# Mutational analysis of a nanobody designed against a DUF2087 domain-containing protein

The target was a DUF2087 domain-containing protein from Bacillales.

Target sequence: MTQPKTDFQQDANRNFEQDPDTRLRDSVIRRFFDREGRLKNIPAQLKKKLIVLEYLVEQLEMERTYPESEINAFIRLVHDDYATIRREFIVQGFMSRSDEVYKRNPLSAARRWEDLS

Starting nanobody sequence, numbered sequentially: EVQLVESGGGLVQPGGSLTLSCAASGFSQSTSSMAWYRQAPGKKRELVAGIYRDGSTQYMDSVKGRFTISRDNAKNSVYLQMNSLRAEDTAVYYCATIRRLDARFTPVWGQGTLVTVSS

Backbone model:
Amino acid sequence: MTQPKTDFQQDANRNFEQDPDTRLRDSVIRRFFDREGRLKNIPAQLKKKLIVLEYLVEQLEMERTYPESEINAFIRLVHDDYATIRREFIVQGFMSRSDEVYKRNPLSAARRWEDLS
Amino acid sequence: EVQLVESGGGLVQPGGSLTLSCAASGFSQSTSSMAWYRQAPGKKRELVAGIYRDGSTQYMDSVKGRFTISRDNAKNSVYLQMNSLRAEDTAVYYCATIRRLDARFTPVWGQGTLVTVSS
Repeated sequence: MTQPKTDFQQDANRNFEQDPDTRLRDSVIRRFFDREGRLKNIPAQLKKKLIVLEYLVEQLEMERTYPESEINAFIRLVHDDYATIRREFIVQGFMSRSDEVYKRNPLSAARRWEDLS
Repeated sequence: EVQLVESGGGLVQPGGSLTLSCAASGFSQSTSSMAWYRQAPGKKRELVAGIYRDGSTQYMDSVKGRFTISRDNAKNSVYLQMNSLRAEDTAVYYCATIRRLDARFTPVWGQGTLVTVSS
């Protein structure tokens, strides 16, 4: 956990006009994370996995580099198999790595779950 | 209401020691993963130590061997023991956890406690 995200703008009396992509994303996050923020299982379905990975990587700051040990420690806050999540960040294009130093890529360079059918 | 309150910061000489405390309320820290972060002037906030649900710990390389994260479940508190302090350890230290509220992660931070290492 490196930087707070902007809060959503809704409560119980707020906007009910969510698009289908937002509804799917929210459903996946509610299903795969518990109240203490733990990801019990990495989703097997690619679209759901990408949603989870995007949500996790968005907790990291753009425009800084991370040593591998810091990425490991961050992922372990939410999931025990940090090596798999770390590898998926690279494989799916969310992060780049050089000499055990990691940085975020723009989300446009990552594999987009919205583009999958 | 979930809150974290850090304390124990202060001025200390190089080579000295300091213990930071983090009191958790509104949740049980014993079932959560907890972390200490720090932010030095002009720098980005960095994770320095984590303590996980299974009791295991992890440290950034620059503090490994000098810092120890621990918890006291009876006091619902997390600690950072800092030994062999150096000038580069000067920073505001934050206790943190992550929780899921509805479909959003909401990082929970304290207000921070300042540690200054200076002769």

All structures and binding effects were computed rather than measured, and may be mistaken.

## Trial 1: R100H

Following R100H, the complex was predicted to be far less stable than with the starting design, the first incumbent. In CDR3, R100 had packed against target I29, F33 and D34 and hydrogen-bonded to the backbone of F33, D34 and R35. The variant could not be placed reliably, perhaps because a rigid imidazole fitted this loop poorly.

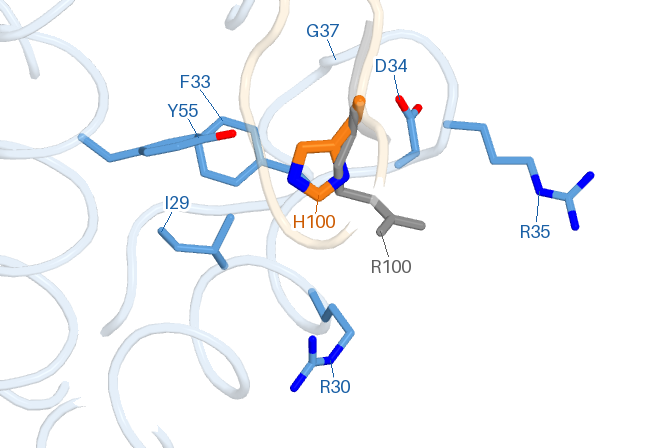
R100H near target I29, F33, D34 and R35, with the old side chain gray, the new one orange and target residues blue. In every panel, a dashed line is a polar contact in that particular model; the text counts only contacts that most of the models share.

## Trial 2: R100D/D102K

R100D/D102K yielded a binder expected to grip the target much less firmly than the incumbent. Both CDR3 charges were reversed, and no dependable binding mode emerged. Aspartate may have been repelled by target D34, and lysine by target R30, which binder D102 had grazed, but the effects were not separated.

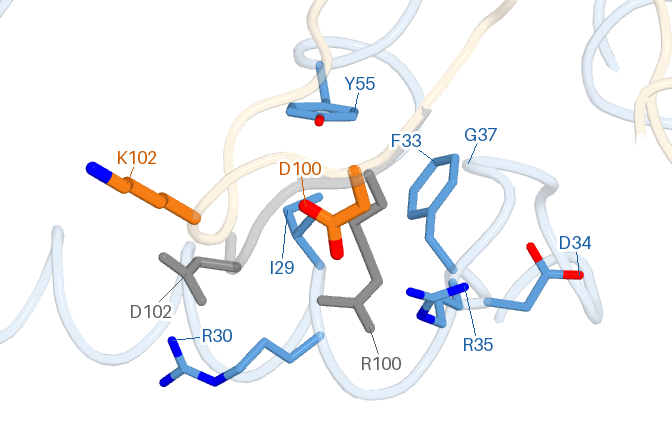
R100D/D102K with target R30, F33, D34 and R35.

## Trial 3: Y52V/R104S

The Y52V/R104S variant sharply reduced predicted binding. In CDR2, Y52 had hydrogen-bonded to the backbone of target A73 and rested against R76 and L77 of the same helix, whereas CDR3 R104 had only brushed target Y55. Losing the tyrosine seemed the likelier cause, although the variant's placement was too uncertain to assign new contacts.

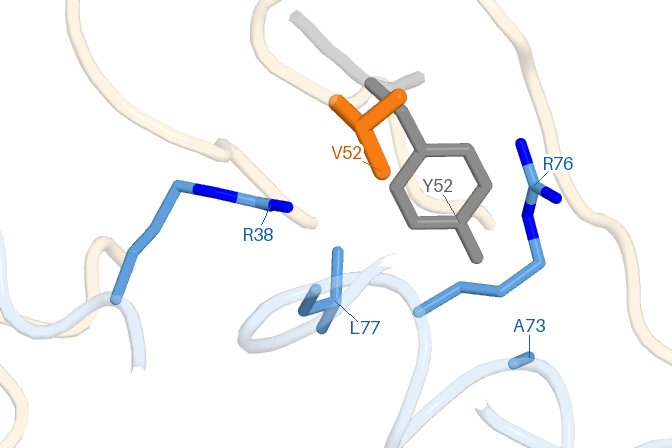
Y52V with target A73, R76 and L77.

## Trial 4: R100W

Incorporating R100W greatly lowered computed affinity. No reliable arrangement replaced the one in which arginine had lain along target F33 and D34. The bulky indole may have been hard to accommodate so close to the target backbone.

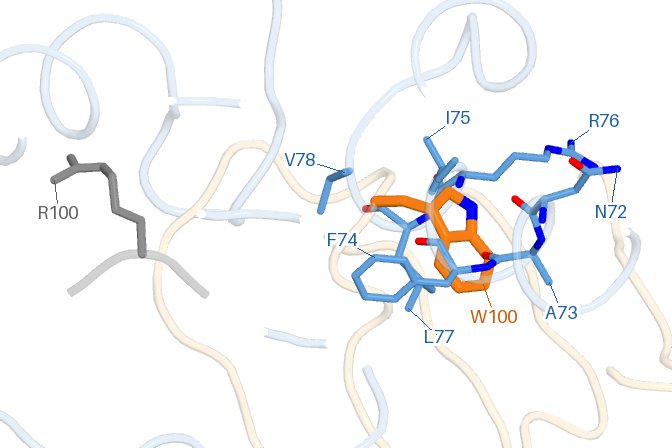
R100W, laid onto the earlier design's pose, with target F74, L77 and V78.

## Trial 5: R53M/R99Y/V108N

After R53M/R99Y/V108N, the modelled complex was much less stable. CDR2 R53 had formed a salt bridge with target D34 while lying against target R38. In CDR3, R99 had sat near the like-charged target R35, and V108 had scarcely reached target M1. Removing two possible repulsions was evidently not enough, and without a trustworthy structure the loss could not be traced to one mutation.

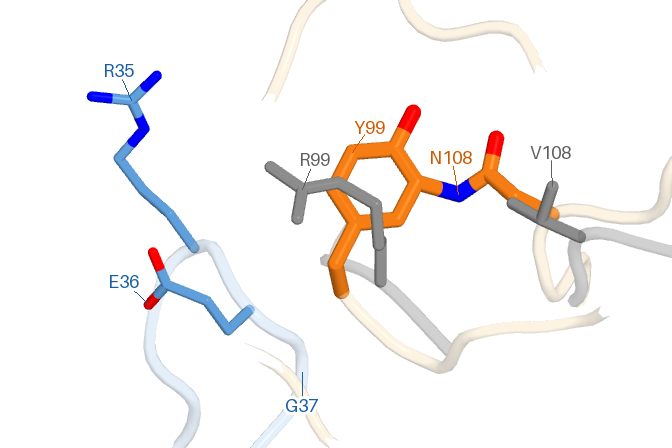
R99Y/V108N with target R35, E36 and G37.

## Trial 6: T57Q/R100A

T57Q/R100A gave a binder predicted to hold the target far less firmly than the incumbent. Its position on the target was unresolved. CDR2 T57 had made only marginal contact with target R76, so the more plausible cost was truncation at binder position 100, where alanine could replace little of the packing on target I29, F33 and D34.

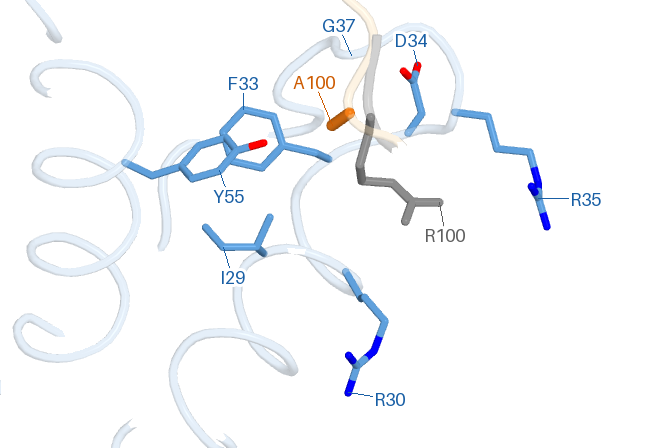
R100A with target I29, F33, D34 and R35.

## Trial 7: Q58D

The Q58D variant improved predicted binding. In CDR2, Q58 had packed against target A73 and hydrogen-bonded to target R76, whereas aspartate formed a salt bridge with that arginine. Exchanging a neutral hydrogen bond for a charge pair plausibly explained the gain in this background. The variant became the incumbent.

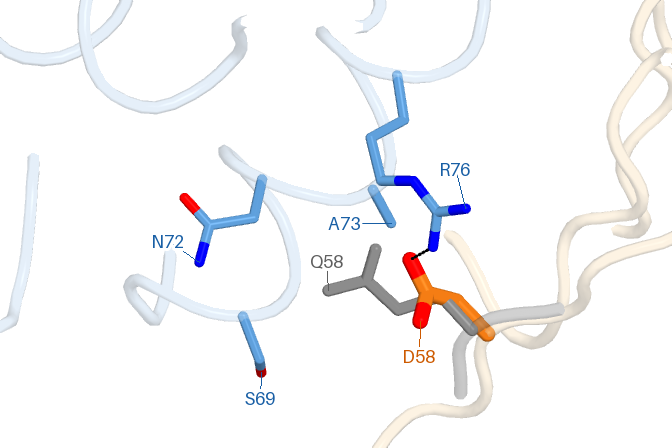
Q58D with target S69, N72, A73 and R76.

## Trial 8: R53P/F105V

Incorporating R53P/F105V raised computed affinity. In CDR2, proline gave up the salt bridge to target D34 but still packed against target R38, now without a like charge beside it. In CDR3, valine preserved the phenylalanine's packing on target F33, G37 and Y55 and its backbone hydrogen bond to Y55. Binder D58 also gained packing against target R76.

Relief of repulsion or a better fit of the smaller valine may have helped. Both mutations were carried forward.

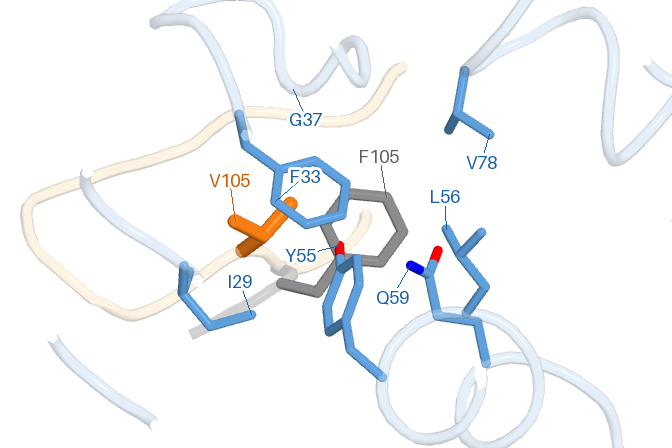
F105V with target F33, G37, Y55 and Q59.

## Trial 9: I98F/A103V

Following I98F/A103V, the predicted complex was about as stable as the incumbent's. CDR3 position 98 traded contact with target G37 for the hydrophobic F74, L77 and V78. Binder V103 kept target D26 and R30, adding I29 and a backbone hydrogen bond to R25. Losses elsewhere, including the salt bridge from binder K44 to target E61, may have offset these gains. Neither mutation was retained.

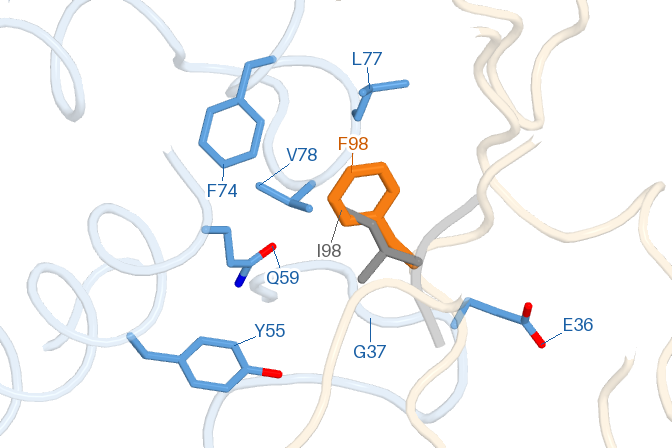
I98F with target G37, F74, L77 and V78.

## Trial 10: S32Y/D102F

S32Y/D102F produced a binder expected to grip far less firmly. In the incumbent, CDR3 D102 formed a salt bridge with target R30, and CDR1 S32 lightly touched target E36. The variant had no well-defined docking position. Loss of the charge pair was one possible cause, and crowding by either new ring was another.

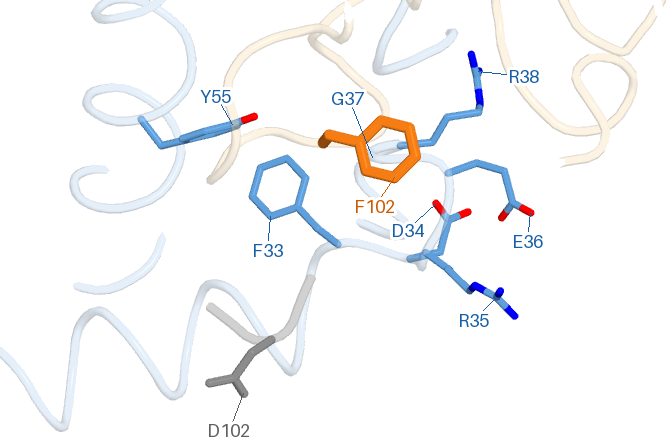
D102F, laid onto the earlier design's pose, with target F33, D34, R35 and E36.

## Trial 11: Y52E

The Y52E variant severely reduced modelled binding. It could not be positioned with confidence, even though glutamate might in principle have paired with target R76. This single mutation suggested that a complementary charge could not replace the tyrosine's packing on target R76 and L77 and its hydrogen bond to the A73 backbone.

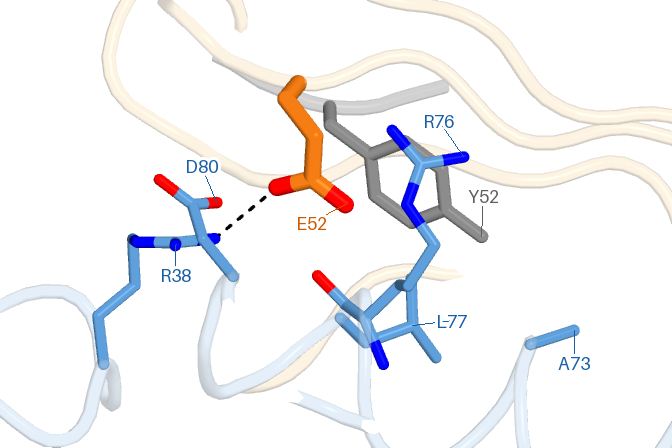
Y52E with target A73, R76, L77 and D80.

## Trial 12: T57D

Incorporating T57D left predicted affinity essentially unaltered. Like threonine, aspartate at this CDR2 position only skimmed target R76 and formed no salt bridge, which probably explained its lack of effect. Binder D54 also came near the like-charged target D80. The incumbent was kept.

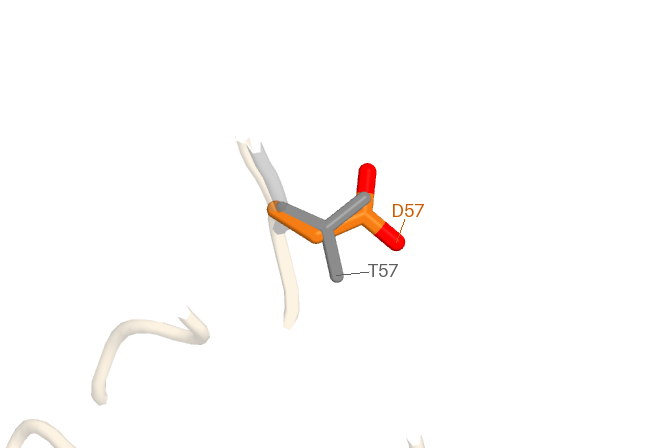
T57D, with no target residue close enough to be drawn.

## Trial 13: I98M/R100Q

With I98M/R100Q, the computed complex was about as stable as the incumbent's. Glutamine lost the arginine's contacts with target F33 and D34 but kept the packing and main-chain hydrogen bond with target R35. Methionine reached target M1 and V78 in place of G37, and binder A103 gained contact with target I29.

Arginine was therefore replaceable in this setting. A flexible, neutral glutamine may have preserved the loop pairing, or I98M and the previously retained mutations may have compensated. The pair was not adopted.

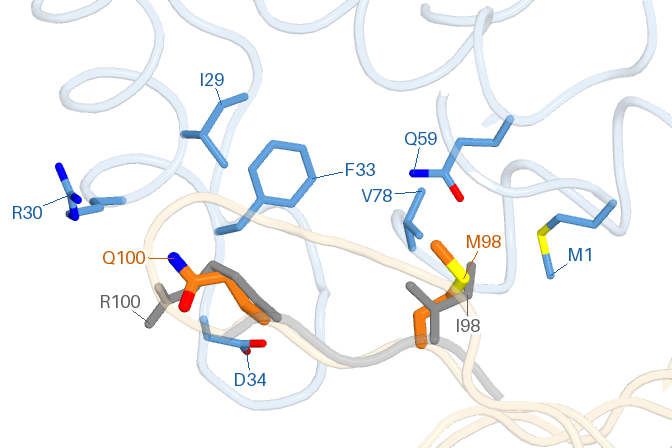
I98M/R100Q with target M1, I29, F33, D34 and V78.

## Trial 14: Y52W/V105I

Y52W/V105I yielded a binder predicted to grip much less firmly than the incumbent. Tryptophan packed against target A73, R76 and L77 but lacked the hydrogen bond to the A73 backbone. Binder A35 lost contact with target L77, and binder D54 approached target D80. Because isoleucine reproduced the valine's contacts, the larger ring and missing hydroxyl at position 52 seemed the likelier cause, though neither mutation was tested alone.

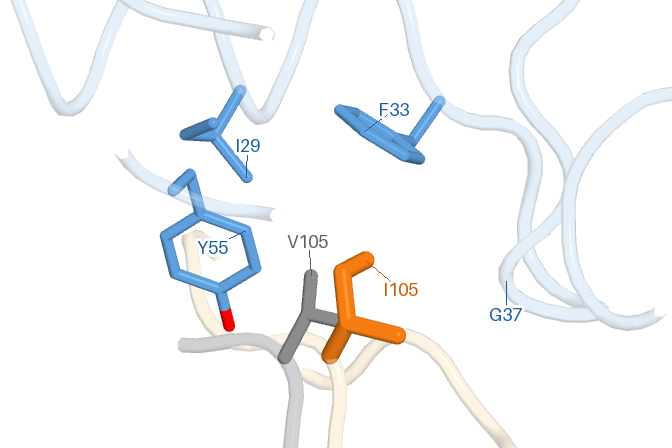
V105I with target I29, F33, G37 and Y55.

## Trial 15: R99N/D102Q

The R99N/D102Q variant greatly reduced expected binding. Asparagine removed a positive charge near target R35 but made only glancing contact with target G37. Glutamine lost the salt bridge to target R30 and found no lasting partner, and binder A103 also ceased to pack against R30. As in trial 10, the result was consistent with a need for acid at position 102, without isolating it.

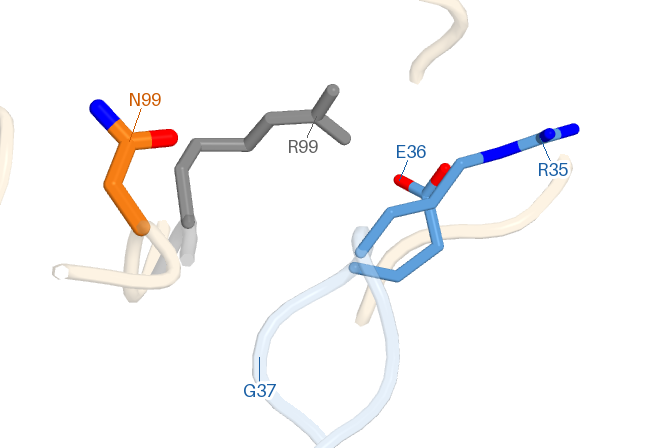
R99N with target R35, E36 and G37.

## Trial 16: D58A/I98P/P107L

Incorporating D58A/I98P/P107L boosted predicted affinity. In CDR3, P98 kept contact with target G37 and added L77 and V78, while binder L107 lightly touched target Q59 and L77 where proline had made no consistent contact. Alanine surrendered the salt bridge to target R76, and binder R100 lost its hydrogen bond to the backbone of target D34.

Added hydrophobic packing, or a loop shape favored by the relocated proline, may have outweighed those losses. Credit could not be divided, and all three mutations entered the incumbent.

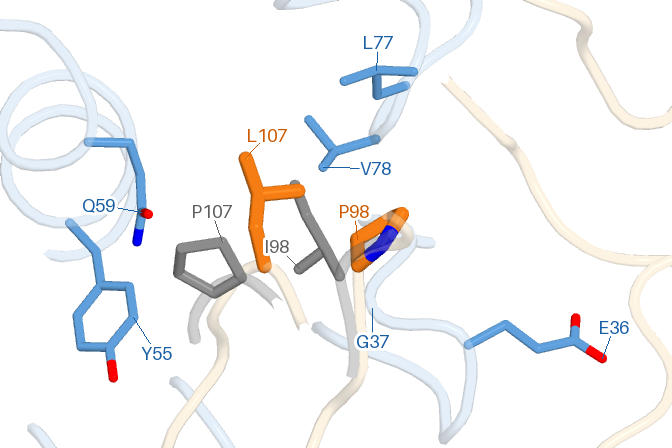
I98P/P107L with target G37, Q59, L77 and V78.

## Trial 17: T31N/S33F/T57R

Following T31N/S33F/T57R, the modelled complex was far less stable. CDR1 lost hydrogen bonds from T31 to target E36 and from S33 to the backbone of target L77, although the new phenylalanine still lay against L77. Binder R57 made no persistent contact. The nanobody shifted, separating its A35 from target L77 and breaking the backbone hydrogen bond from its R45 to target R64. Bulk at binder position 33 may have driven this displacement. The mutations were discarded.

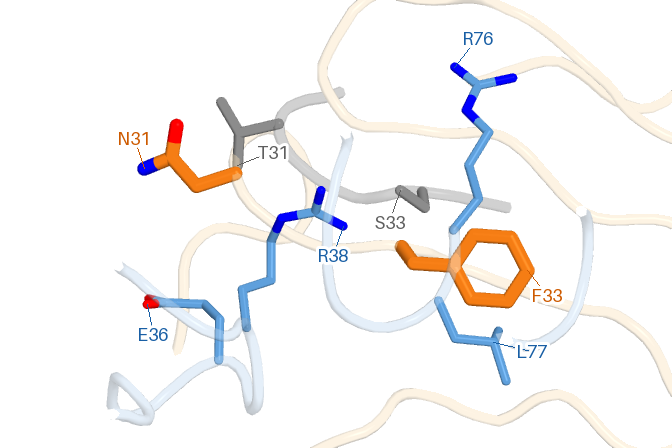
T31N/S33F with target E36, R38, R76 and L77.

## Trial 18: Y52L/S56I/T57R

Y52L/S56I/T57R gave a binder expected to hold the target far less firmly than the incumbent. Leucine retained packing on target R76 but lost L77 and the hydrogen bond to A73. Isoleucine could not replace the serine's hydrogen bond to target R76, and binder R57 again found no stable partner. Beyond CDR2, binder P98 lost target G37 and L77. Removing both hydroxyl groups plausibly loosened the fit to the helix, and the incumbent stood.

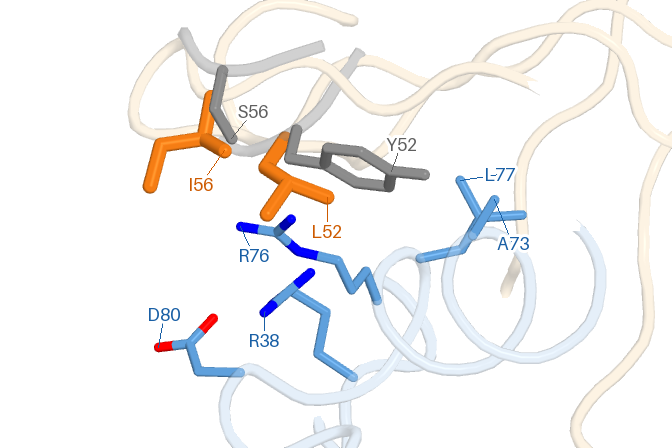
Y52L/S56I with target A73, R76 and L77.

## Final design: R53P/Q58A/I98P/F105V/P107L

The best design was the trial 16 variant, which built on trials 7 and 8. It was predicted to bind far better than the starting nanobody, and its interface was modelled with confidence.

Final sequence: EVQLVESGGGLVQPGGSLTLSCAASGFSQSTSSMAWYRQAPGKKRELVAGIYPDGSTAYMDSVKGRFTISRDNAKNSVYLQMNSLRAEDTAVYYCATPRRLDARVTLVWGQGTLVTVSS

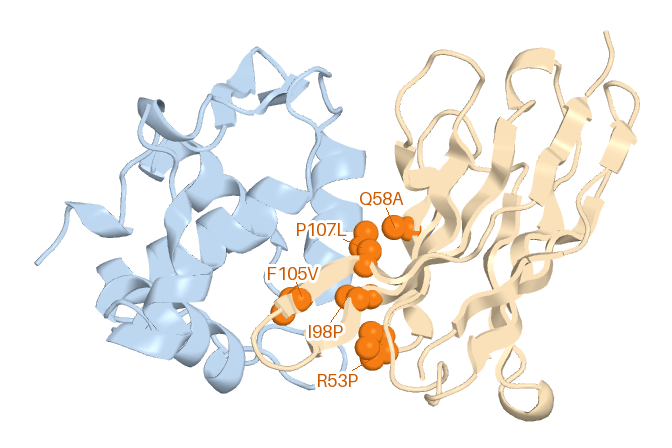
The final complex, with the target pale blue, the binder pale orange and side chains differing from the start as orange spheres.

## What the predictions favored

Along the target helix bearing A73, R76 and L77, the predictions favored tyrosine at binder position 52, which combined ring packing with a hydrogen bond to the backbone. Every variant carrying valine, glutamate, tryptophan or leucine there fared far worse, though only glutamate was tested alone. Small binder residues S33, A35 and S56 and framework L47 lined the same helix. At binder position 58, aspartate outperformed glutamine, yet the best design managed with alanine.

In CDR3, the favored arrangement placed a long, flexible polar residue at 100 against the target loop around R35: arginine or, in one combination, glutamine. Binder D102 supplied an acid opposite target R30. Compact nonpolar residues accompanied the predicted gains, with binder P53 against target R38, binder P98 against target G37, L77 and V78, and binder V105 against target F33, G37 and Y55.

The predictions disfavored histidine or tryptophan at binder position 100, as well as combinations that shortened that residue to alanine or aspartate, removed the acid at 102, or put bulky residues in place of the serines at 32, 33 or 56. No variant with a charge at binder position 57 brought a predicted benefit.